The target was a membrane-binding protein from Flavobacteriaceae, possibly a single domain of it.

Target sequence: MRKIIIFSLLLAITYTVNAQQLRYVPGGAAKLFPTGWHKFVSQGVTFDVEVANGSLVKGNVKWLDNSTYSGSFANNEISGKGTYTWNNGERYEGSFKKNERSGKGTMYMKDGTKFSGKWKNNKKNGKGKLWDKDGNLTAVGVWKDDVLVEEKKNKK

Starting minibinder: MYLYELNPYEEGDKKYLRVRIYKDGKLLKEFIIKNIENLDLDGKFVSSEVVKEFAEYIKKFYKKQ

Predicted structure:
């Protein structure tokens, strides 16, 4: 019995970590364009973006695996407000910093559940709420590094 | 609607950039920029000659709209 519980936990942890990574943005080609909106493909990655002073400002990116990002950039990294959609259909809407989910955001998981709350370094970290696939609130509390550490017992 | 496809590649010790330009899904032009000093489109160094040459080429396309 203990081996079954450990195995299930390991699978869940492994799945969560692998499904949550953002694709690298090969934004170096922005240096080749004058300031303005440009559409280009570089290294198989499609850009439909505003460039200023050789740097990405905002717009849309599509990777070869059909992952997408729409939003702002800083230092050619995903940063500020935006929406990232993974190739498996999972989606994050909210704030980013240095190509990681950071700040306030909502993650829509493939199984239909969603989490809305605070993020840091691609992990749930701070206050948040979790809903099941039917839209029922299933958890309210404080997360630390993707782990619920303080749960509120009151249903609202 | 213009789309620029930028494909860096190397043959031996020489670095090249193949550029394809599309308008409304149709290929308009393909050319190769040769003899580049340092072609790293991932935010490091791109030679000033490549930047000037490409920028001038793009200006021609925008002016001929």
């Amino acid at each position: 019995m203990r081996k079954i519980i450990i195995f299930s936990l390991l699978l869940a942890i492994t799945y969560t970590v692998n499904a949550q990574q953002l694709r690298y943005v090969p934004g170096g080609a922005a240096k080749l364009f004058p300031t303005g909106w440009h559409k280009f493909v570089s290294q198989g990655v499609t850009f439909d973006v505003e460039v200023a002073n050789g740097s990405l400002v905002k717009g849309n990116v599509k990777w070869l695996d059909n992952s997408t990002y729409s939003g702002s950039f800083a230092n050619n990294e995903i940063s500020g407000k935006g929406t990232y959609t993974w190739n498996n259909g999972e989606r994050y809407e909210g704030s980013f910093k240095k190509n990681e989910r950071s700040g306030k955001g909502t993650m829509y998981m493939k199984d239909g559940t969603k989490f809305s709350g605070k993020w840091k370094n691609n992990k749930k970290n701070g206050k948040g709420k979790l809903w099941d696939k039917d839209g029922n609130l299933t958890a309210v509390g404080v997360w630390k590094d993707d782990v619920l550490v303080e749960e509120k017992k009151n249903k609202k | 609607m213009y789309l620029y496809e930028l494909n860096p590649y190397e043959e031996g010790d020489k670095k090249y950039l193949r550029v394809r330009i599309y308008k409304d899904g149709k290929l308009l032009k393909e050319f190769i920029i040769k003899n580049i000093e340092n072609l790293d489109l991932d935010g490091k160094f791109v030679s000033s000659e490549v930047v000037k040459e490409f920028a001038e080429y793009i200006k021609k396309f925008y002016k001929k709209q």

Every structure and outcome below is a computational prediction of how the two chains meet, and none was measured in a laboratory.

The first variant, L3F+Y4L+D42N, ranked lower than the starting design. In the binder's first strand, L3 had rested against target K39 and F40, while Y4 touched target F33 and F40 and formed backbone hydrogen bonds with K39 and V41. Binder D42, in a loop, had lain against target Y24. The variant could not be placed reliably on the target, so no single swap could be blamed.

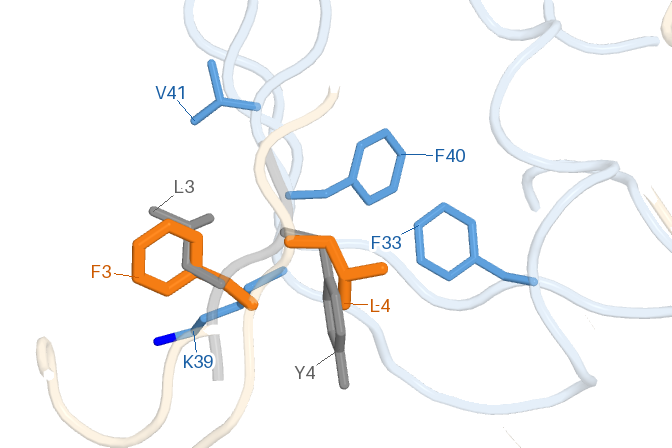
Binder swaps Y4L and L3F near target F33, K39, F40 and V41, with old side chains in gray, new ones in orange and target residues in blue. Dashes in these pictures mark polar contacts in a single prediction; the discussion ignores those that don't recur across predictions.

With E5K+S47G, predicted affinity increased. Binder E5 had only grazed target V41, whereas K5 settled against it, plausibly because lysine's long hydrocarbon stem suits a valine neighbor. Loop position 47 made no lasting contact before or after, although an indirect effect remained possible. The pair was carried forward as the best design so far.

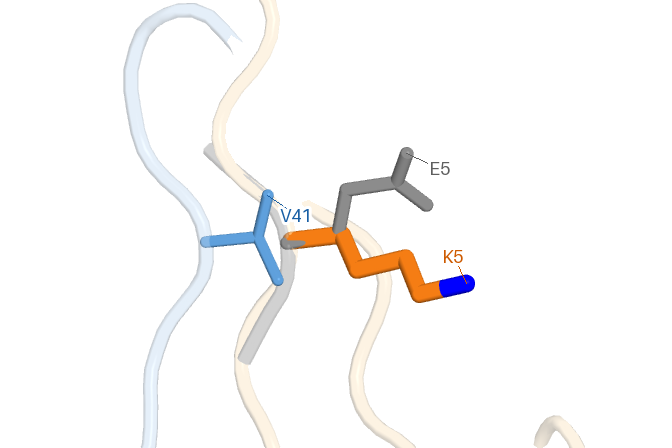
Binder swap E5K beside target V41.

D42W+F54M ranked far lower and was discarded. Binder D42 had touched and hydrogen-bonded to target Y24 and Q43, and F54, on the binder's helix, had leaned on target L32 and F33. Tryptophan brought a bulky ring to a polar contact, and methionine removed a ring from a hydrophobic one. Either might explain why no dependable binding arrangement emerged.

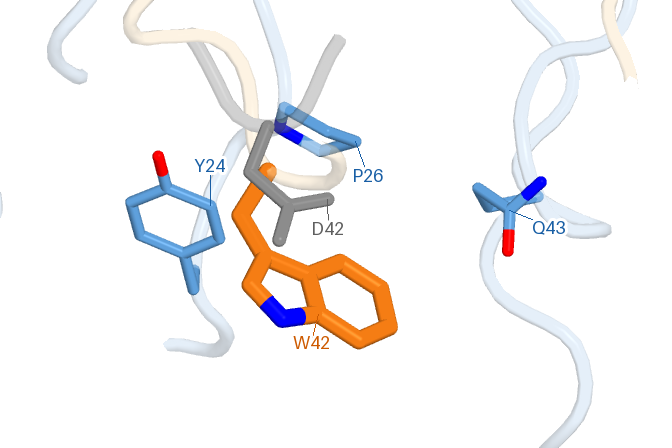
Binder swap D42W with target Y24, P26 and Q43.

L41P alone caused a large decrease in predicted affinity and was dropped. This binder loop residue had formed a backbone hydrogen bond with target G28 and touched A29. Proline lacks an amide hydrogen and restricts backbone angles, so it may have denied the loop the shape it needed. The variant's position on the target was uncertain.

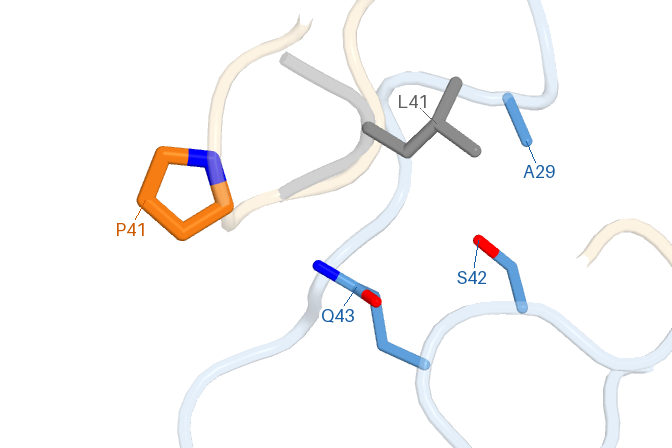
Binder swap L41P, laid onto the earlier design's pose, near target A29, S42 and Q43.

P8F ranked higher and became the best design so far. Binder P8, in the first strand, had made no persistent contact, but F8 lay against target Q43 and formed a backbone hydrogen bond with it. Binder L6 also gained a backbone bond to Q43, G43 gained one to target G28, and K44 met target Y24. In exchange, binder Y4 lost its contacts with target K39 and F40, and L41 lost its bond to G28. Removing proline probably let the strand pair farther along the target's strand.

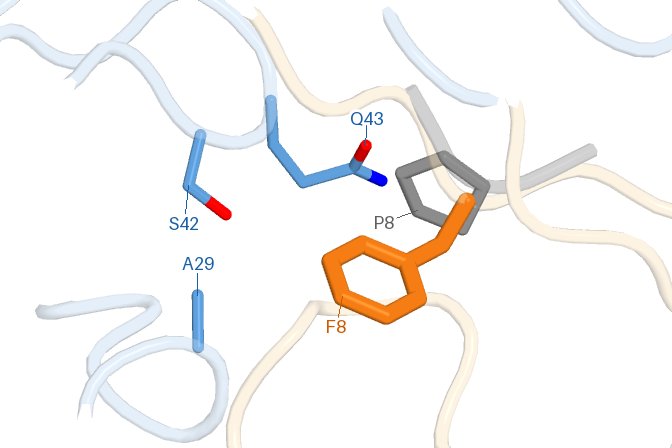
Binder swap P8F near target A29, S42 and Q43, with the old binder laid onto the new pose.

Predicted affinity decreased sharply with D42T, which was not kept. Binder D42 had touched target Y24 and hydrogen-bonded to it, and with threonine no convincing complex was modelled. Threonine branches next to the backbone, which might have strained the loop, though the contacts alone did not establish the cause.

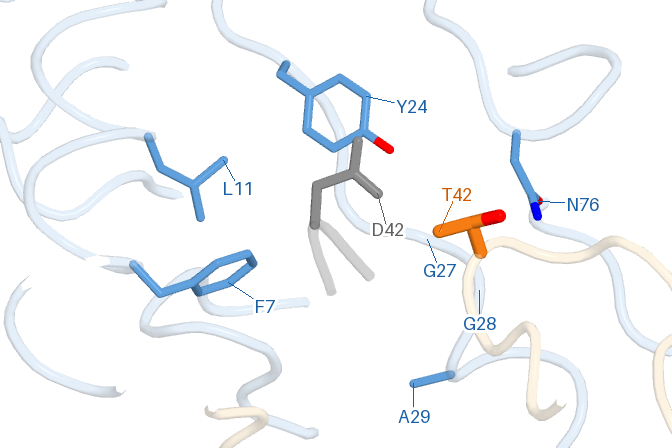
Binder swap D42T, laid onto the earlier design's pose, with target residues including Y24, G27, G28 and A29.

L6M+R18K ranked much lower and was set aside, with no reliable placement. Binder L6 had fitted against target F33 and S42 while its backbone paired with V41 and Q43. R18, in the binder's second strand, had no regular target contact. That made the longer, more flexible methionine the likelier cause, although the swaps were not separated.

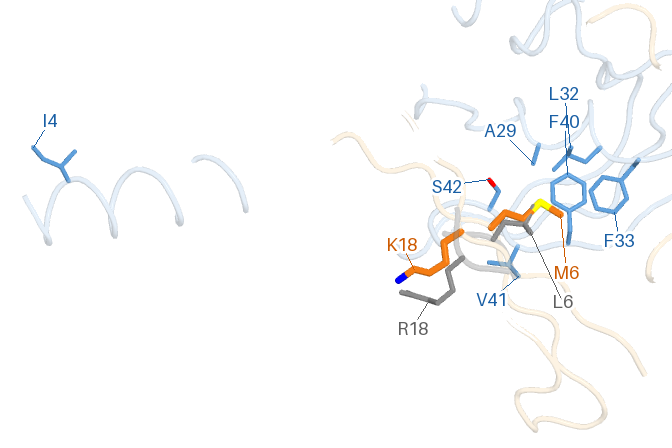
Binder swaps L6M and R18K, with target residues including L32, F33, V41 and S42.

Y4F+L6I also lowered predicted affinity greatly and was dropped. Both binder residues had touched target F33 and bonded through their backbones to V41. The swaps looked conservative, removing a hydroxyl from one side chain and moving the branch point of the other, yet the binding arrangement became uncertain. Matching hydrophobicity was apparently not enough at one or both positions.

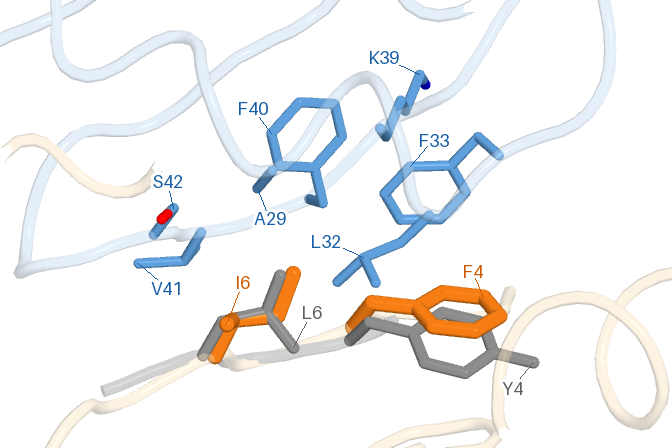
Binder swaps L6I and Y4F near target L32, F33, F40, V41 and S42.

E11K+D42R+V46I+Y57Q ranked higher, and all four swaps were carried forward. In the binder's loop, V46 had touched target G28 and L32. The larger I46 kept these contacts, reached A29 and added a backbone hydrogen bond to K31, suggesting a better fit against this target helix. Binder R42 stayed against target Y24 without aspartate's hydrogen bond, so that bond was not essential in this combination. Binder positions 11 and 57 remained out of steady contact, and L6 lost touch with target F33. No swap could be credited individually.

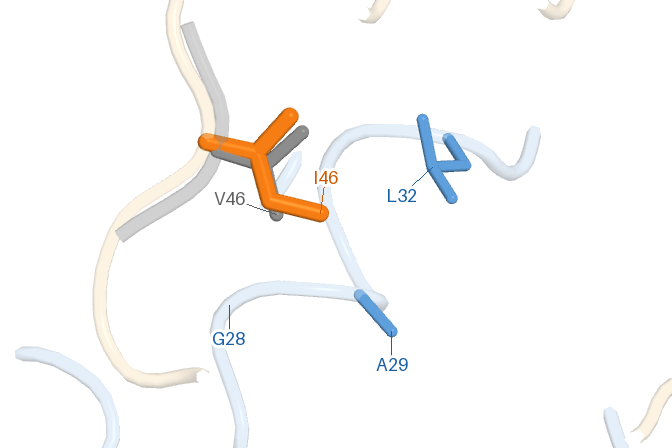
Binder swap V46I against target G28, A29 and L32.

Predicted affinity increased again with E37K+S48D, giving a new best design so far. S48, on the binder's helix, had made no lasting contact, whereas the negatively charged D48 formed a salt bridge with target K31. Binder loop position 37 did not engage the target in either form. The charge pair was the most direct explanation, though it was not tested alone.

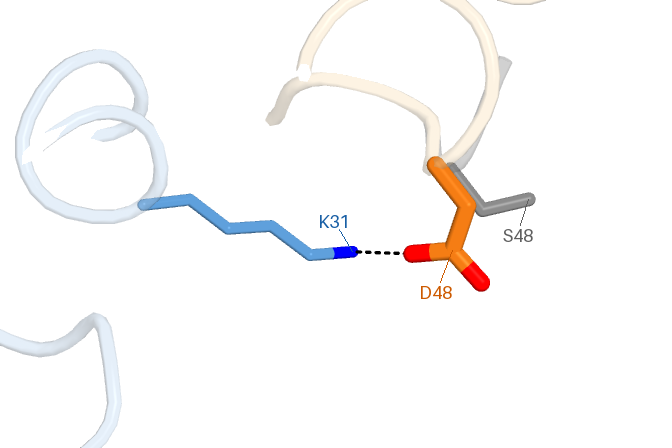
Binder swap S48D beside target K31.

L6A ranked lower, so leucine stayed. Alanine preserved the binder's backbone bonds to target V41 and Q43 but gave up leucine's contacts with L32 and S42. Binder K44 also lost its backbone bond to target Y24, and V51 lost contact with L32. This single swap suggested that the leucine side chain contributed beyond strand pairing, filling space that a methyl group could not.

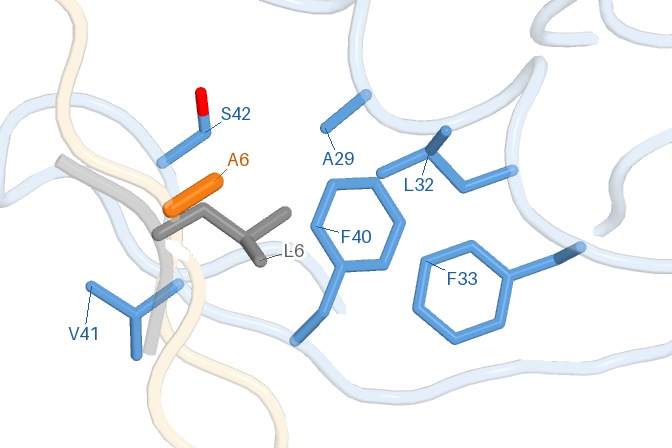
Binder swap L6A near target A29, L32, F33, V41 and S42.

Y4E+L6Y+R18H+I46E brought a steep decrease in predicted affinity and was abandoned. Glutamates replaced binder Y4, which had touched target F33, and I46, which had covered target G28, A29 and L32. Tyrosine added bulk where binder L6 had met target L32 and S42, while R18 had no stable contact to lose. Charge on nonpolar surfaces and crowding were both plausible causes, but no trustworthy complex was available to distinguish them.

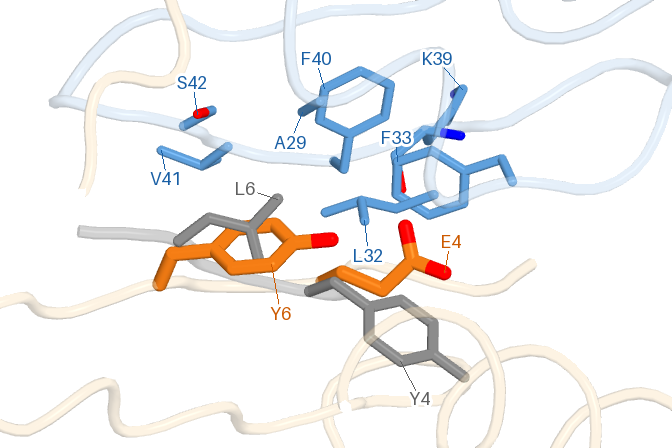
Binder swaps L6Y and Y4E near target L32, F33, F40, V41 and S42.

Y4I+K44A+E53K ranked higher and became the best design so far. Binder I4 lost tyrosine's contact with target F33 but kept the backbone bond to V41. Meanwhile, binder L6 regained F33 and L3 reached V41. Binder A44 kept a backbone bond to target Y24, giving up lysine's packing against that residue and its salt bridge with target E77. Position 53 on the binder's helix made no sustained contact. Better seating of the strand may have outweighed the losses, but the contacts did not clearly explain the gain.

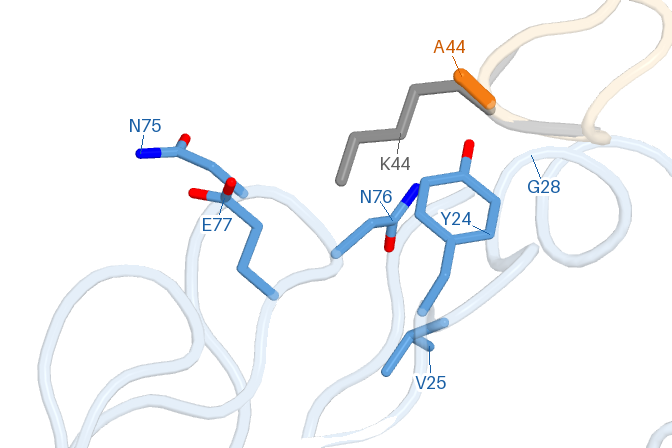
Binder swap K44A with target residues including Y24, G28 and E77.

L6D+D40N+A44I ranked far lower and was discarded. Binder L6 had nestled among target L32, F33 and S42, a largely nonpolar setting likely to disfavor aspartate. In the binder's loop, D40 had only brushed target Y24, while A44 had made a backbone bond to it that a branched neighbor side chain might disturb. With the variant's placement in doubt, these explanations remained tentative.

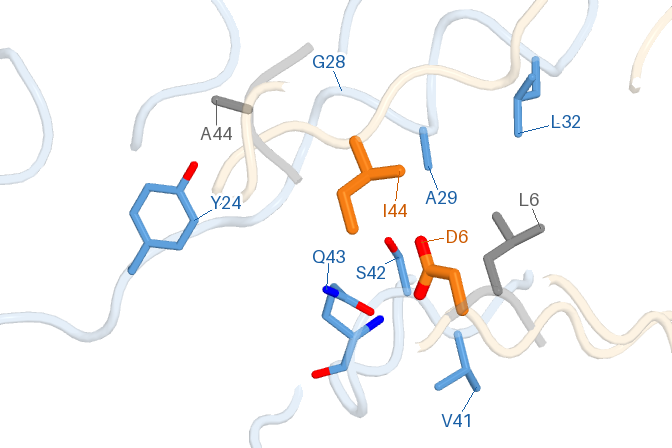
Binder swaps L6D and A44I, laid onto the earlier design's pose, near target Y24, G28, L32 and S42.

L3Q+A44G left predicted affinity essentially unchanged, and the best design so far was retained. Binder L3 had lain along target K39, F40 and V41, whereas Q3 only skimmed V41. Binder G44 preserved the backbone bond to target Y24, and D40 gained a hydrogen bond to that tyrosine. Either the leucine's packing mattered little or changes in the loop offset its loss.

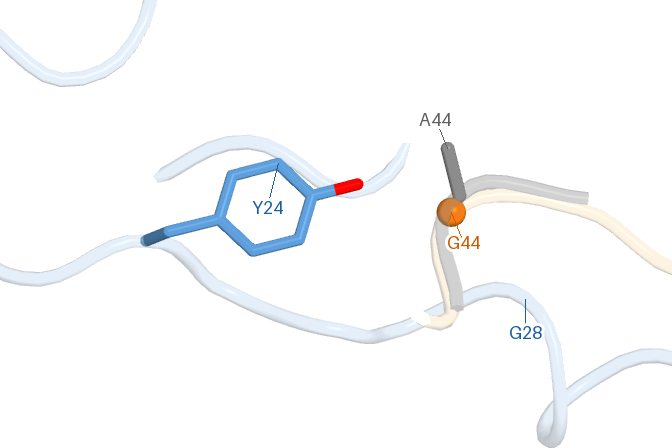
Binder swap A44G near target Y24 and G28.

With F54L, predicted affinity decreased greatly, and phenylalanine was kept. Both side chains reached from the binder's helix to target L32, but the surrounding contacts shifted. Binder L6 left target L32 and F33 for A29, and I4 picked up F33. The aromatic ring therefore seemed to help hold L6 in place, a role that the smaller leucine did not fill.

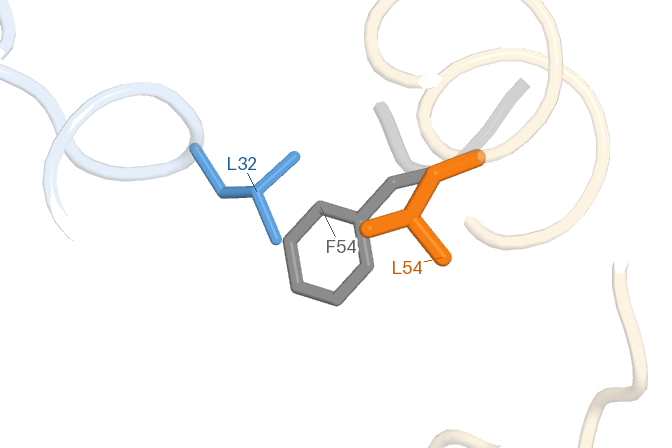
Binder swap F54L against target L32.

K5Y+L17H+D40S+F54M ranked much lower and was not adopted. Binder K5 had rested on target V41 and F54 on target L32, while L17, in the second strand, and D40 had made only glancing contact with target L32 and Y24, respectively. The variant had no well-defined placement. Losing the ring at position 54 was a plausible cause given F54L, but the other swaps could also have contributed.

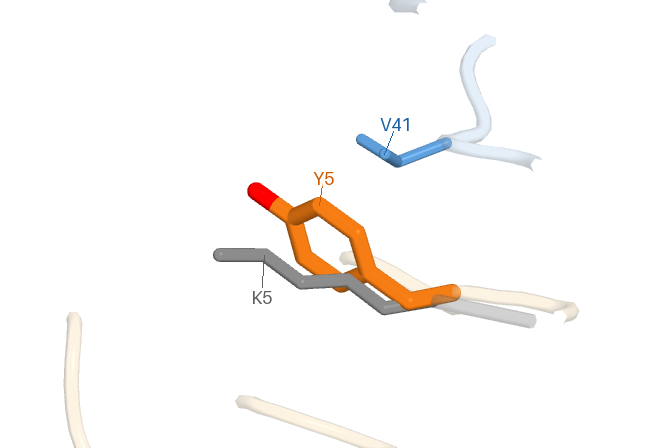
Binder swap K5Y, laid onto the earlier design's pose, beside target V41.

L6Y+V51M produced a large decrease in predicted affinity and was dropped. Binder L6 had fitted against target L32, F33 and S42, and V51, on the helix, had touched target K31. Both replacements were larger and may have crowded the interface, although the complex was too uncertain to show this.

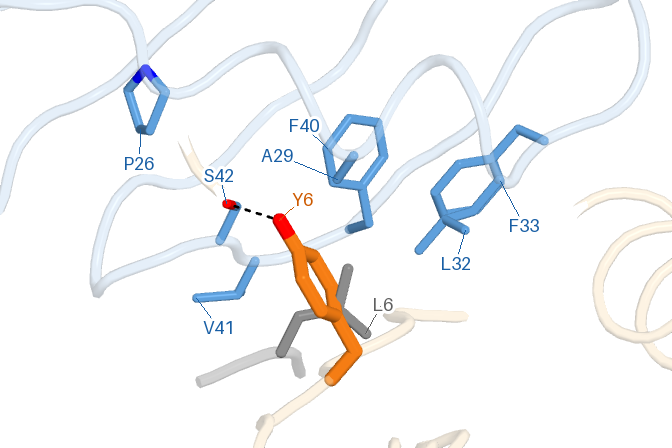
Binder swap L6Y among target residues including A29, L32, F33 and S42.

The best design overall was the variant that introduced Y4I+K44A+E53K, which also carried E5K+S47G, P8F, E11K+D42R+V46I+Y57Q and E37K+S48D. It ranked far higher than the starting design, and its interface was predicted with confidence.

Final sequence: MYLIKLNFYEKGDKKYLRVRIYKDGKLLKEFIIKNIKNLDLRGAFIGDEVVKKFAEQIKKFYKKQ

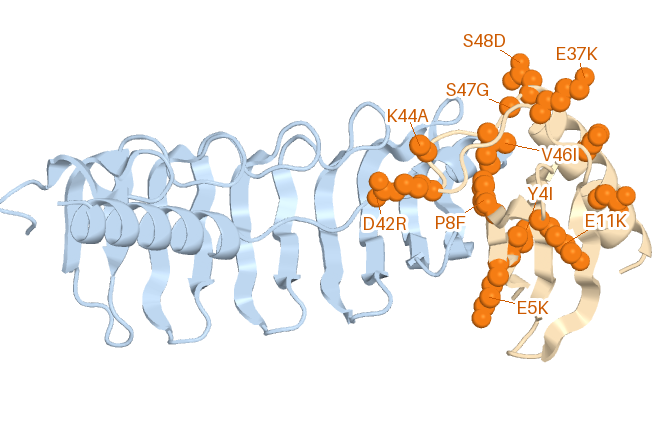
The whole final complex, with the target in pale blue, the binder in pale orange and side chains that differ from the start as orange spheres.

For this target, the predictions favored a binder strand paired with target V41 and Q43 through the backbones of positions 4, 6 and 8, with phenylalanine preferred over proline at 8. They favored leucine at binder position 6 against target L32, F33 and S42, supported by phenylalanine at 54. Every variant that replaced either residue ranked lower, although only L6A and F54L were tested alone. Isoleucine at 4 and lysine at 5 belonged to higher-ranking combinations, while position 3 appeared more tolerant.

In the binder's loop, the predictions favored G43 bonding through its backbone to target G27 and G28, and a hydrophobic isoleucine at 46 over G28, A29 and L32. Beside target Y24, they accepted aspartate or arginine at 42, and alanine or glycine sufficed at 44. On the binder's helix, they favored V51 and an acidic residue at 48 next to target K31. They argued against proline at 41, threonine at 42 and smaller side chains at 6 or 54 and, less directly, against extra bulk at 6 or charge facing the hydrophobic patch around target L32 and F33.